Researcher: The target is a PsbP C-terminal domain-containing protein from Verrucomicrobiota, and the binder is a 68-residue minibinder.

Target sequence: MHLVKSRAILGLLEDLHGFKPLSMKTNTPFHVLGILTVWLLGYAHLLAQSGETLSFKVSDTQFEAPKAWVKIQPSSSMRKAQFAVKREGIQDAGEVVFFHFGPGGAGGVTANIQRWYKQFKEPVEQLGTQTEKMDVEGVPLTLVRASGTFMSGSPFGPKTAKANYSMLAGILESPKGSIFVKFTGPRDLVQDARKEFLAMLKSARIRP

Starting binder: SEEEEVERVYQLLFRLARGEDEAEIAKHFSGFDVDTLEEILRMLEELPLSPATKEEAARLIRAMFPSS

This is the structural model for those sequences.
Amino acid sequence: MHLVKSRAILGLLEDLHGFKPLSMKTNTPFHVLGILTVWLLGYAHLLAQSGETLSFKVSDTQFEAPKAWVKIQPSSSMRKAQFAVKREGIQDAGEVVFFHFGPGGAGGVTANIQRWYKQFKEPVEQLGTQTEKMDVEGVPLTLVRASGTFMSGSPFGPKTAKANYSMLAGILESPKGSIFVKFTGPRDLVQDARKEFLAMLKSARIRP
Amino acid sequence: SEEEEVERVYQLLFRLARGEDEAEIAKHFSGFDVDTLEEILRMLEELPLSPATKEEAARLIRAMFPSS
């Protein structure tokens, strides 16, 4: 029980005492304010991350990726950018990798797609493959997808079978050599992130 | 098989390091995807060769894919 005394408006509201800091004194307010503060901070943090992008370049091409994607230090000079994509309730993270081999395009569009499908255990006819071609600001983009048991690991080494995985991949034929982008992860994660992945690919702009 | 492809890649890398058969080696590499080429460059780095030999071999592999 509180009486409001003559104070600044804020003081009045505060105590009301408890209101107390909301205050809170009472009883309700303390825990409620704390919970609301945590939610508001979490929500504001989420909005800042989801509404903001990170700009980066691969070769002469600039992309915009969500800041919520976790930047990973690439493990080789061919991997020009690498991100983890996480979803609450899904144990495995998705992985987005950008490859650029150099001016020559590293085996070309068809060879890459064919060998990427062979990273799945099942025959290609069972992978639900799709190919879509489009133009992004004058640059050809080939998009492909597959779903199945992904054989994670080195092309020439031991592999771990990952059931219920999907791949979304893009090959952007930039003037200084193709940029190969692979997004692999649990099927539901990849499906949930499909629109943001496509938006990132379509953000591509030549920036010499 | 995968084991046969790996053995062939090792043989191609040693031949390339000895300065042999670049045009033939380029034909084998032209069908590889970026993941496989990445692994090939990693395999080269692990070979018991001098740093200068590894650098020259890596340069030759990249030169097999000219822009144009």
């Amino acid at each position: 029980m509180h009486l409001v005394k003559s104070r600044a408006i804020l003081g009045l509201l505060e105590d009301l005492h408890g209101f107390k800091p909301l205050s809170m004194k009472t009883n309700t307010p303390f825990h409620v304010l704390g919970i609301l503060t945590v939610w508001l901070l979490g929500y504001a943090h989420l909005l800042a991350q989801s509404g903001e992008t990170l700009s980066f370049k691969v070769s002469d091409t600039q992309f915009e990726a969500p800041k919520a994607w976790v930047k990973i230090q690439p493990s080789s000079s061919m991997r020009k950018a690498q991100f983890a994509v996480k979803r609450e309730g899904i144990q495995d993270a998705g992985e987005v990798v950008f490859f650029h081999f150099g001016p020559g395009g590293a085996g070309g569009v068809t060879a890459n797609i064919q060998r990427w499908y062979k990273q799945f255990k099942e025959p290609v006819e069972q992978l639900g493959t799709q190919t879509e071609k489009m133009d992004v600001e004058g640059v050809p983009l080939t998009l492909v997808r597959a779903s199945g048991t992904f054989m994670s690991g080195s092309p020439f080494g031991p592999k771990t079978a990952k059931a219920n995985y999907s791949m979304l991949a893009g090959i952007l034929e930039s003037p200084k050599g193709s940029i190969f982008v692979k997004f692999t992860g649990p099927r539901d994660l990849v499906q949930d992130a499909r629109k943001e992945f496509l938006a990132m690919l379509k953000s591509a702009r030549i920036r010499p | 098989s995968e084991e046969e492809e790996v053995e062939r890649v090792y043989q191609l890398l040693f031949r390339l390091a000895r300065g042999e058969d670049e045009a033939e080696i380029a034909k084998h590499f032209s069908g590889f995807d970026v993941d496989t080429l990445e692994e090939i460059l990693r395999m080269l780095e692990e070979l018991p060769l001098s740093p200068a030999t590894k650098e020259e071999a890596a340069r030759l592999i990249r030169a097999m894919f000219p822009s144009s």

What is the site like?

Modeller: The target's strands supply Phe99, Phe180 and Lys182, a helix supplies Asn112, Arg115, Trp116 and Gln119, and loops add Met78, Phe101, Ala106 and Phe156. Every residue we discuss numbered above 68 is the target's, and the rest are the binder's. The structures, and each swap's effect on binding, are computed rather than measured.

Researcher: What happens with isoleucine in place of Val34 and arginine in place of Leu37, both in helix 3?

Modeller: That mutant is predicted to be very harmful. Val34 sits against the target's Met78, Phe99 and Phe180, and Leu37 against Phe101 and Ala106. The mutant cannot be placed reliably, so its contacts are unknown. The starting design remains the current lead.

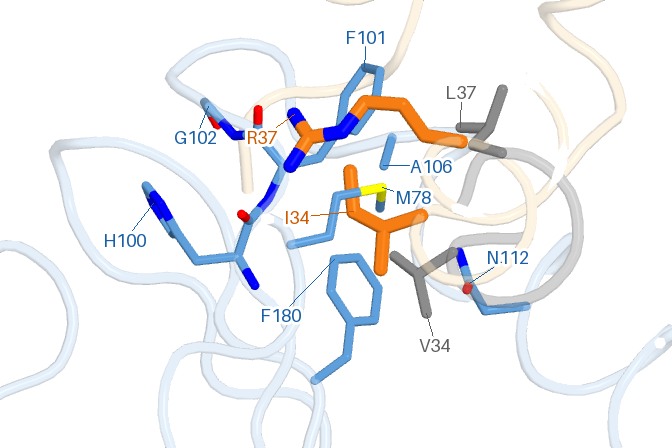
Isoleucine in place of Val34 and arginine in place of Leu37, overlaid on the earlier pose, with old side chains gray, new ones orange and target residues, including Met78, Phe101 and Phe180, blue. The close-ups each come from a single predicted structure, whose polar contacts are dashed; only those that persist from model to model count as bonds in the text.

Researcher: And aspartate in place of Phe32, with valine in place of Asp35?

Modeller: This is also predicted to be very harmful. Phe32, in a loop, rests on the target's Arg115, while Asp35 in helix 3 hydrogen-bonds to Trp116 and forms a salt bridge with Lys182. No dependable pose emerges. Valine can make neither polar interaction, which may contribute.

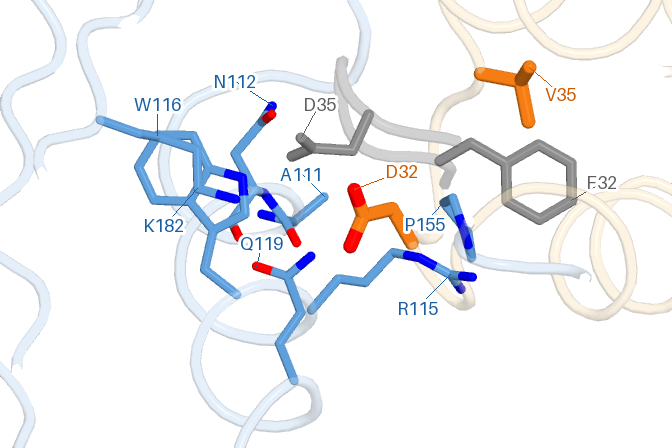
Aspartate in place of Phe32 and valine in place of Asp35, overlaid on the earlier pose near target Arg115, Trp116 and Lys182.

Researcher: What about tyrosine in place of both Glu2 and Phe32?

Modeller: The pair is predicted to be harmful. Glu2 in helix 1 pairs with the target's Lys159, using a charge that tyrosine lacks. With the pose uncertain, though, either swap could be responsible.

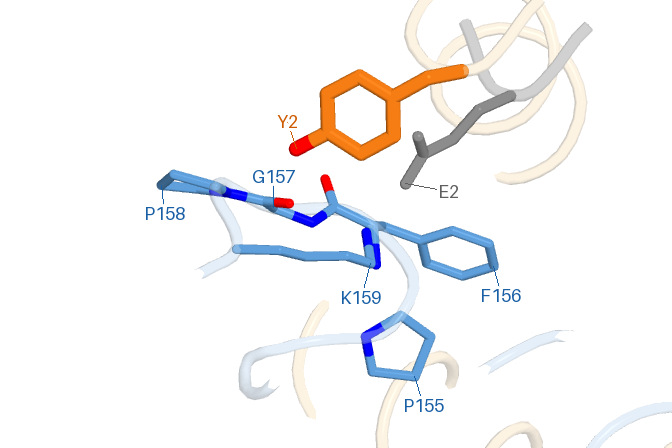
Tyrosine in place of Glu2, overlaid on the earlier pose near target Phe156 and Lys159.

Researcher: Methionine in place of Phe32, alone?

Modeller: It is predicted to be harmful, and leaves the pose unresolved. In this design, a flexible chain may support the target's Arg115 less well than a flat ring does.

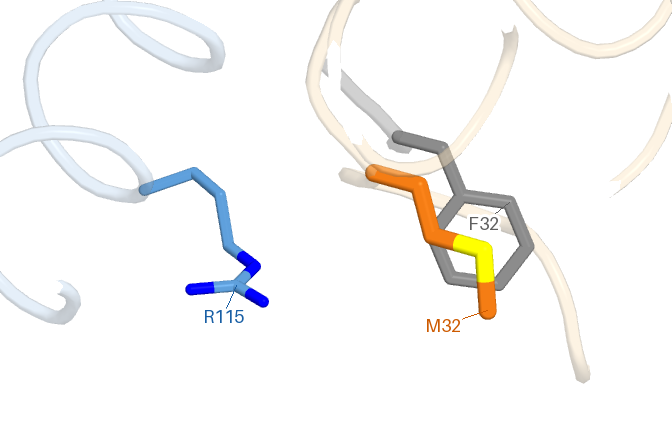
Methionine in place of Phe32, beside target Arg115.

Researcher: How about tyrosine in place of Glu5 and phenylalanine in place of Leu41?

Modeller: Together they are predicted to be very harmful. Glu5 in helix 1 forms a salt bridge with the target's Arg115 and touches Phe156, and Leu41 in helix 3 meets Met78. The rings may be too bulky, but there is no trustworthy pose to check.

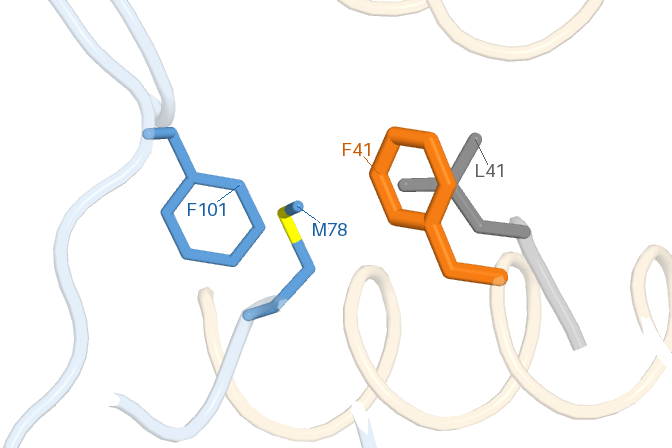
Phenylalanine in place of Leu41, near target Met78 and Phe101.

Researcher: And alanine in place of both Glu38 and Pro66?

Modeller: This mutant is predicted to be helpful and becomes the current lead. Glu38 in helix 3 contacts the target's Ser76, Met78 and Arg79, whereas Ala38 lies against Phe99 and Phe101. Position 66 in helix 4 only grazes the target either way. The salt bridges from Glu2, Glu5 and Glu38 disappear, as does Phe32's packing, but Asp33 gains a hydrogen bond to Gln119 and Asp35 reaches Phe99. A small side chain may let helix 3 settle onto the aromatic patch, though neither swap is isolated.

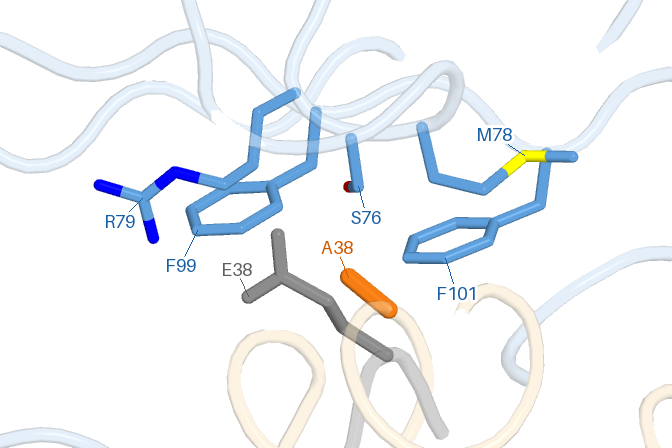
Alanine in place of Glu38, among target Ser76, Met78, Arg79, Phe99 and Phe101.

Researcher: What of tryptophan in place of Leu37, with tyrosine in place of Ile40?

Modeller: These helix 3 swaps are predicted to be very harmful. Leu37 touches the target's Phe101 and Ala106, and Ile40 touches Phe156. The mutant has no convincing pose, perhaps because the large rings crowd the helix away.

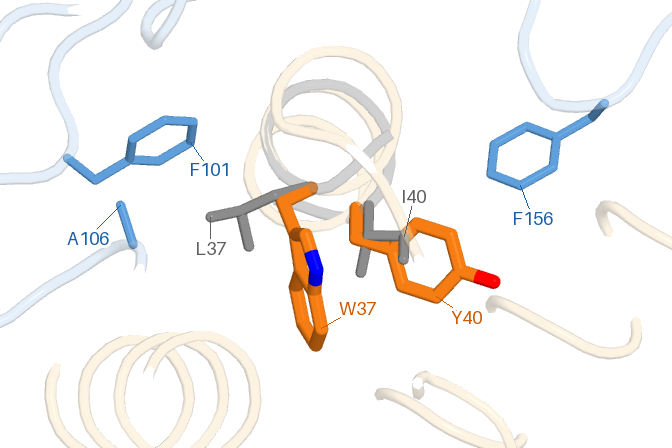
Tryptophan in place of Leu37 and tyrosine in place of Ile40, near target Phe101, Ala106 and Phe156.

Researcher: Isoleucine in place of Val34, by itself?

Modeller: That is predicted to be harmless, with no real gain, so valine stays. Both side chains nestle among the target's Phe99, Phe101, Trp116 and Phe180, which apparently leave room for an extra carbon.

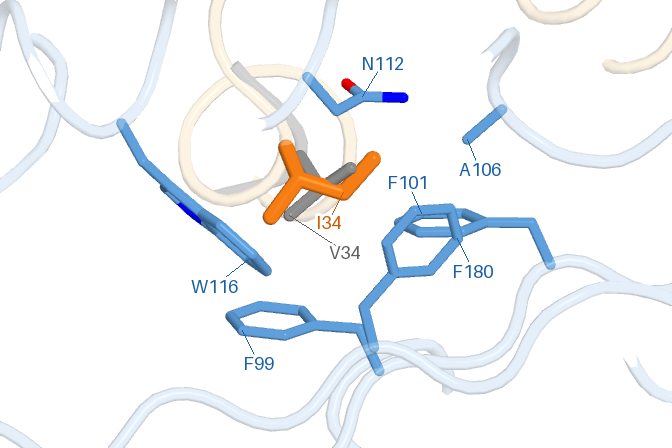
Isoleucine in place of Val34, among target Phe99, Phe101, Trp116 and Phe180.

Researcher: And methionine in place of Phe32, with valine in place of Ile40?

Modeller: The combination is predicted to be helpful, and both swaps join the current lead. Position 32 only brushes the target's Arg115 before and after, Val40 keeps the contact with Phe156, and the binder's Arg62 loses a hydrogen bond to Phe101's backbone. These contacts don't explain the gain. Methionine may be tolerated now because Phe32 has already stopped packing against Arg115.

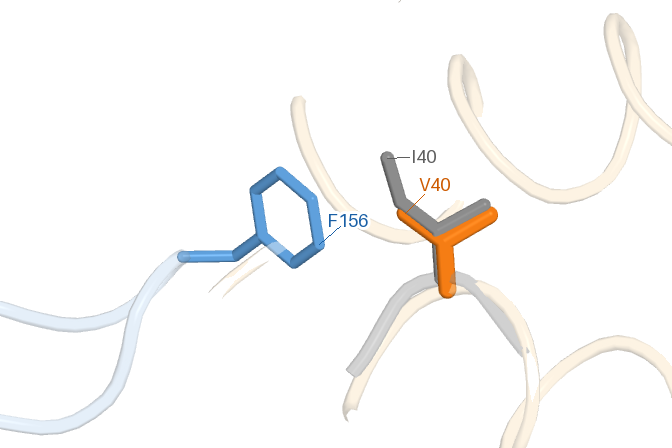
Valine in place of Ile40, beside target Phe156.

Researcher: What about lysine in place of Glu5 and alanine in place of Leu37?

Modeller: They are predicted to be harmful. Lys5 loses Glu5's contact with the target's Phe156, and Ala37 keeps Phe101 but no longer reaches Ala106. Gains elsewhere, including Ala38 against Met78, apparently don't compensate.

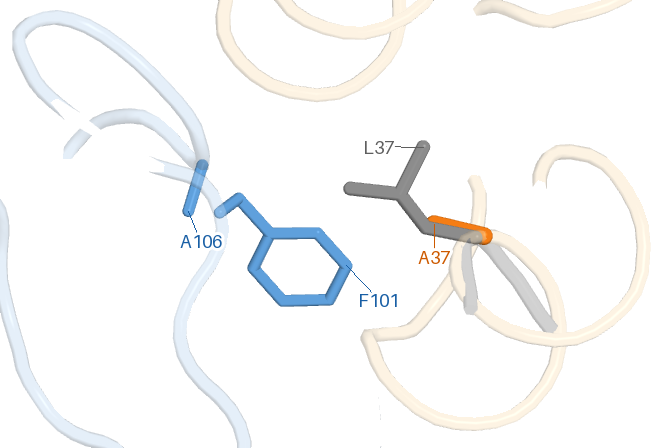
Alanine in place of Leu37, near target Phe101 and Ala106.

Researcher: Aspartate in place of Gly31, with arginine in place of Ala38?

Modeller: This mutant is predicted to be very harmful. Gly31, in a loop, hardly meets the target's Arg115, while Ala38 fits against Phe99 and Phe101. A long, charged arginine plausibly fits badly there, but the pose is uncertain, and losing glycine could also strain the loop.

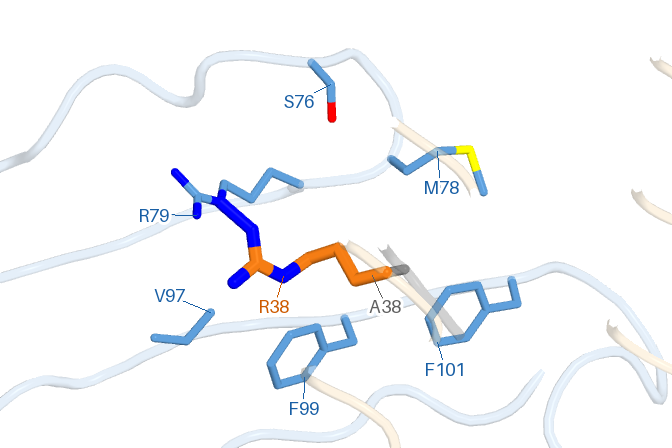
Arginine in place of Ala38, near target Met78, Arg79, Phe99 and Phe101.

Researcher: How does isoleucine in place of Val34 fare in the current lead?

Modeller: It is again predicted to be harmless, and is not kept. It touches the same aromatic residues as valine, while the binder's Arg62 slips off the target's Phe101.

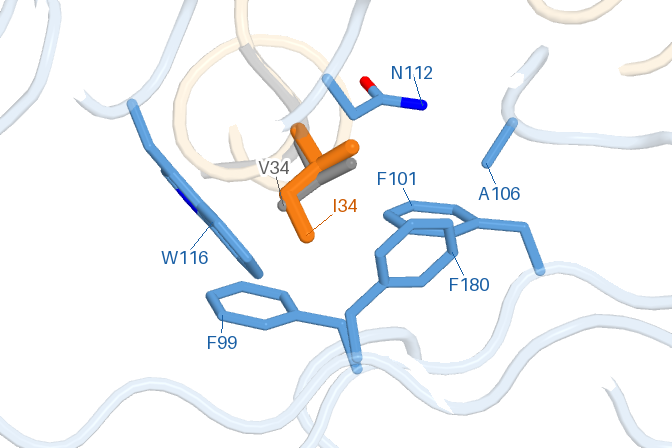
Isoleucine in place of Val34, with target Phe99, Phe101, Trp116 and Phe180.

Researcher: And alanine in place of Val34, with aspartate in place of Thr36?

Modeller: Those swaps are predicted to be very harmful, and give no reliable pose. Val34 fills the target's aromatic pocket, and Thr36, also in helix 3, leans on Pro155 and Phe156. Alanine may leave a gap, and aspartate would put charge against a nonpolar surface.

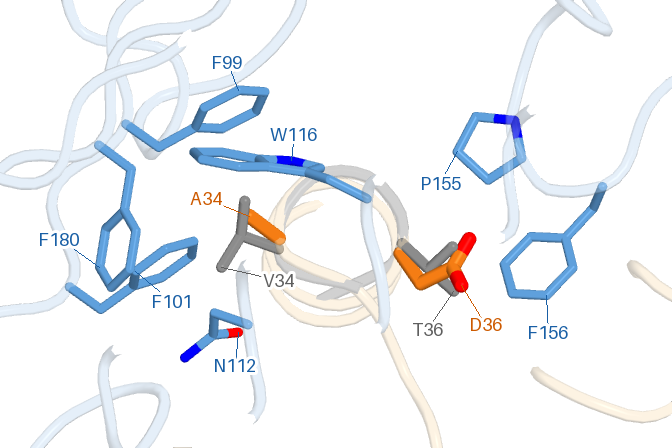
Alanine in place of Val34 and aspartate in place of Thr36, overlaid on the earlier pose near target Phe99, Trp116 and Phe156.

Researcher: What about isoleucine in place of Glu2 and serine in place of Asp35?

Modeller: The pair is predicted to be very harmful. Glu2 lies along the target's Gly157 and Pro158, while Asp35 hydrogen-bonds to Trp116 and Gln119 and pairs with Lys182. The new contacts cannot be assigned. Both mutants lacking Asp35 fare very poorly, suggesting its network matters, although each carries another swap.

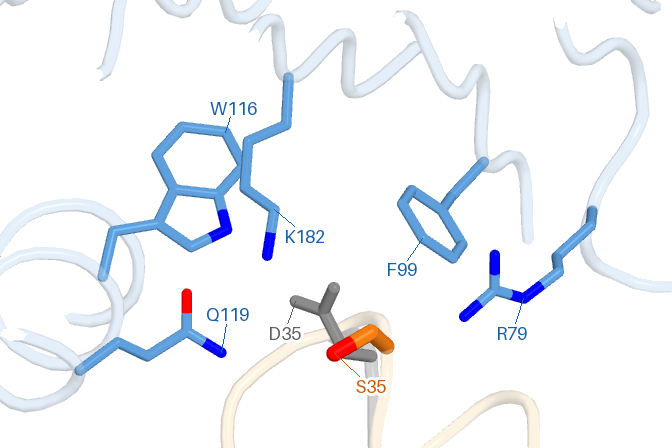
Serine in place of Asp35, near target Trp116, Gln119 and Lys182.

Researcher: Lysine in place of Leu37?

Modeller: This swap is predicted to be helpful and enters the current lead. Like leucine, lysine lies against the target's Phe101, but it trades packing against Ala106 for a hydrogen bond to that residue's backbone. Elsewhere, Val6 meets Phe156, Ala38 meets Met78 and Ser30 bonds to Arg115, while Arg62 and Ser68 lose contacts. A slender chain with a polar tip seems to suit this spot despite the like charge of nearby Arg115. Arginine's earlier result comes from a different background with a second swap.

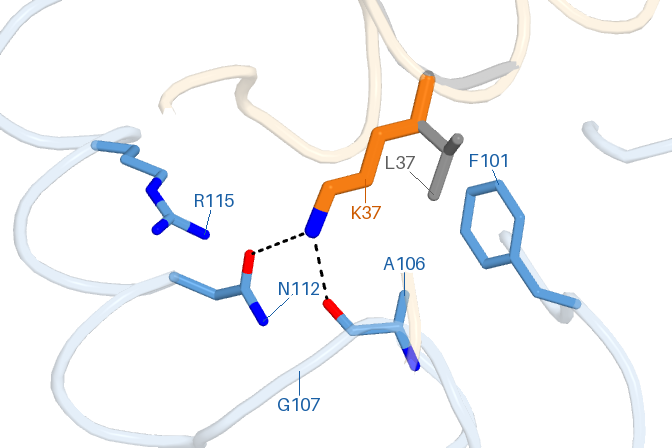
Lysine in place of Leu37, near target Phe101, Ala106 and Arg115.

Researcher: With Lys37 present, what does isoleucine in place of Val34 do?

Modeller: It is predicted to be harmless once more. It keeps the aromatic contacts and adds the target's Asn112 without evident benefit, so valine stays.

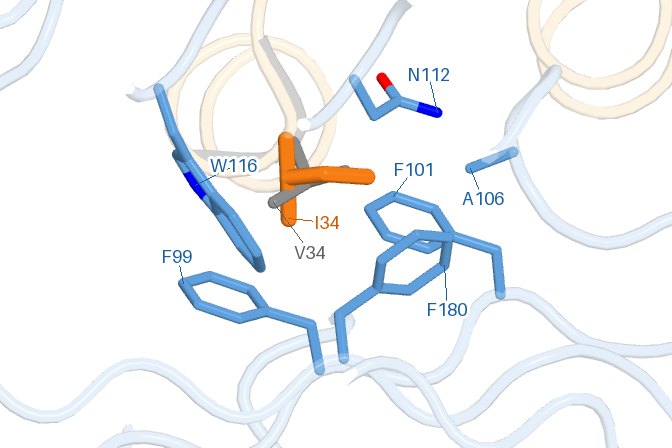
Isoleucine in place of Val34, among target Phe99, Phe101, Asn112, Trp116 and Phe180.

Researcher: Which design is best overall?

Modeller: The one carrying Met32, Lys37, Ala38, Val40 and Ala66. It is predicted to bind far better than the start, with a confidently modelled interface.

Its sequence: SEEEEVERVYQLLFRLARGEDEAEIAKHFSGMDVDTKAEVLRMLEELPLSPATKEEAARLIRAMFASS

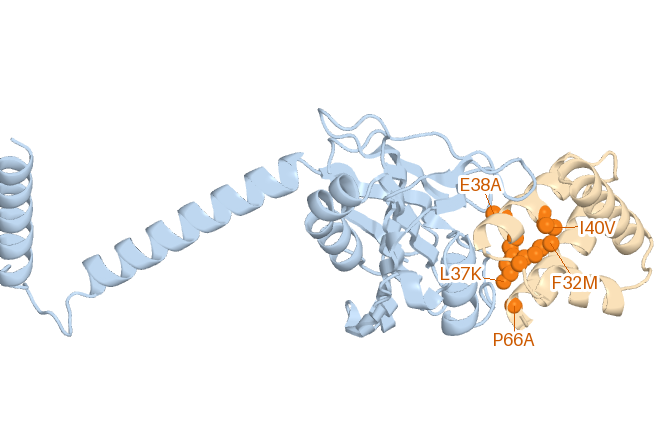
The whole final complex, with the target pale blue, the binder pale orange and side chains that differ from the start as orange spheres.

Researcher: So what does this target want from a binder?

Modeller: The predictions favor an interface carried by helix 3. They favor valine or isoleucine at 34 for the aromatic pocket, and lysine at 37 to cover the target's Phe101 and reach Ala106's backbone. Paired swaps suggest, less firmly, aspartate at 35 for Trp116, Gln119 and Lys182, alanine at 38 against Phe99 and Phe101, and compact, uncharged residues at 36 and 40 around Phe156, which helix 1 also covers. With the same caution, they argue against large rings at 37, 40 and 41, long charged side chains at 38, shrinking Val34 or removing Asp35.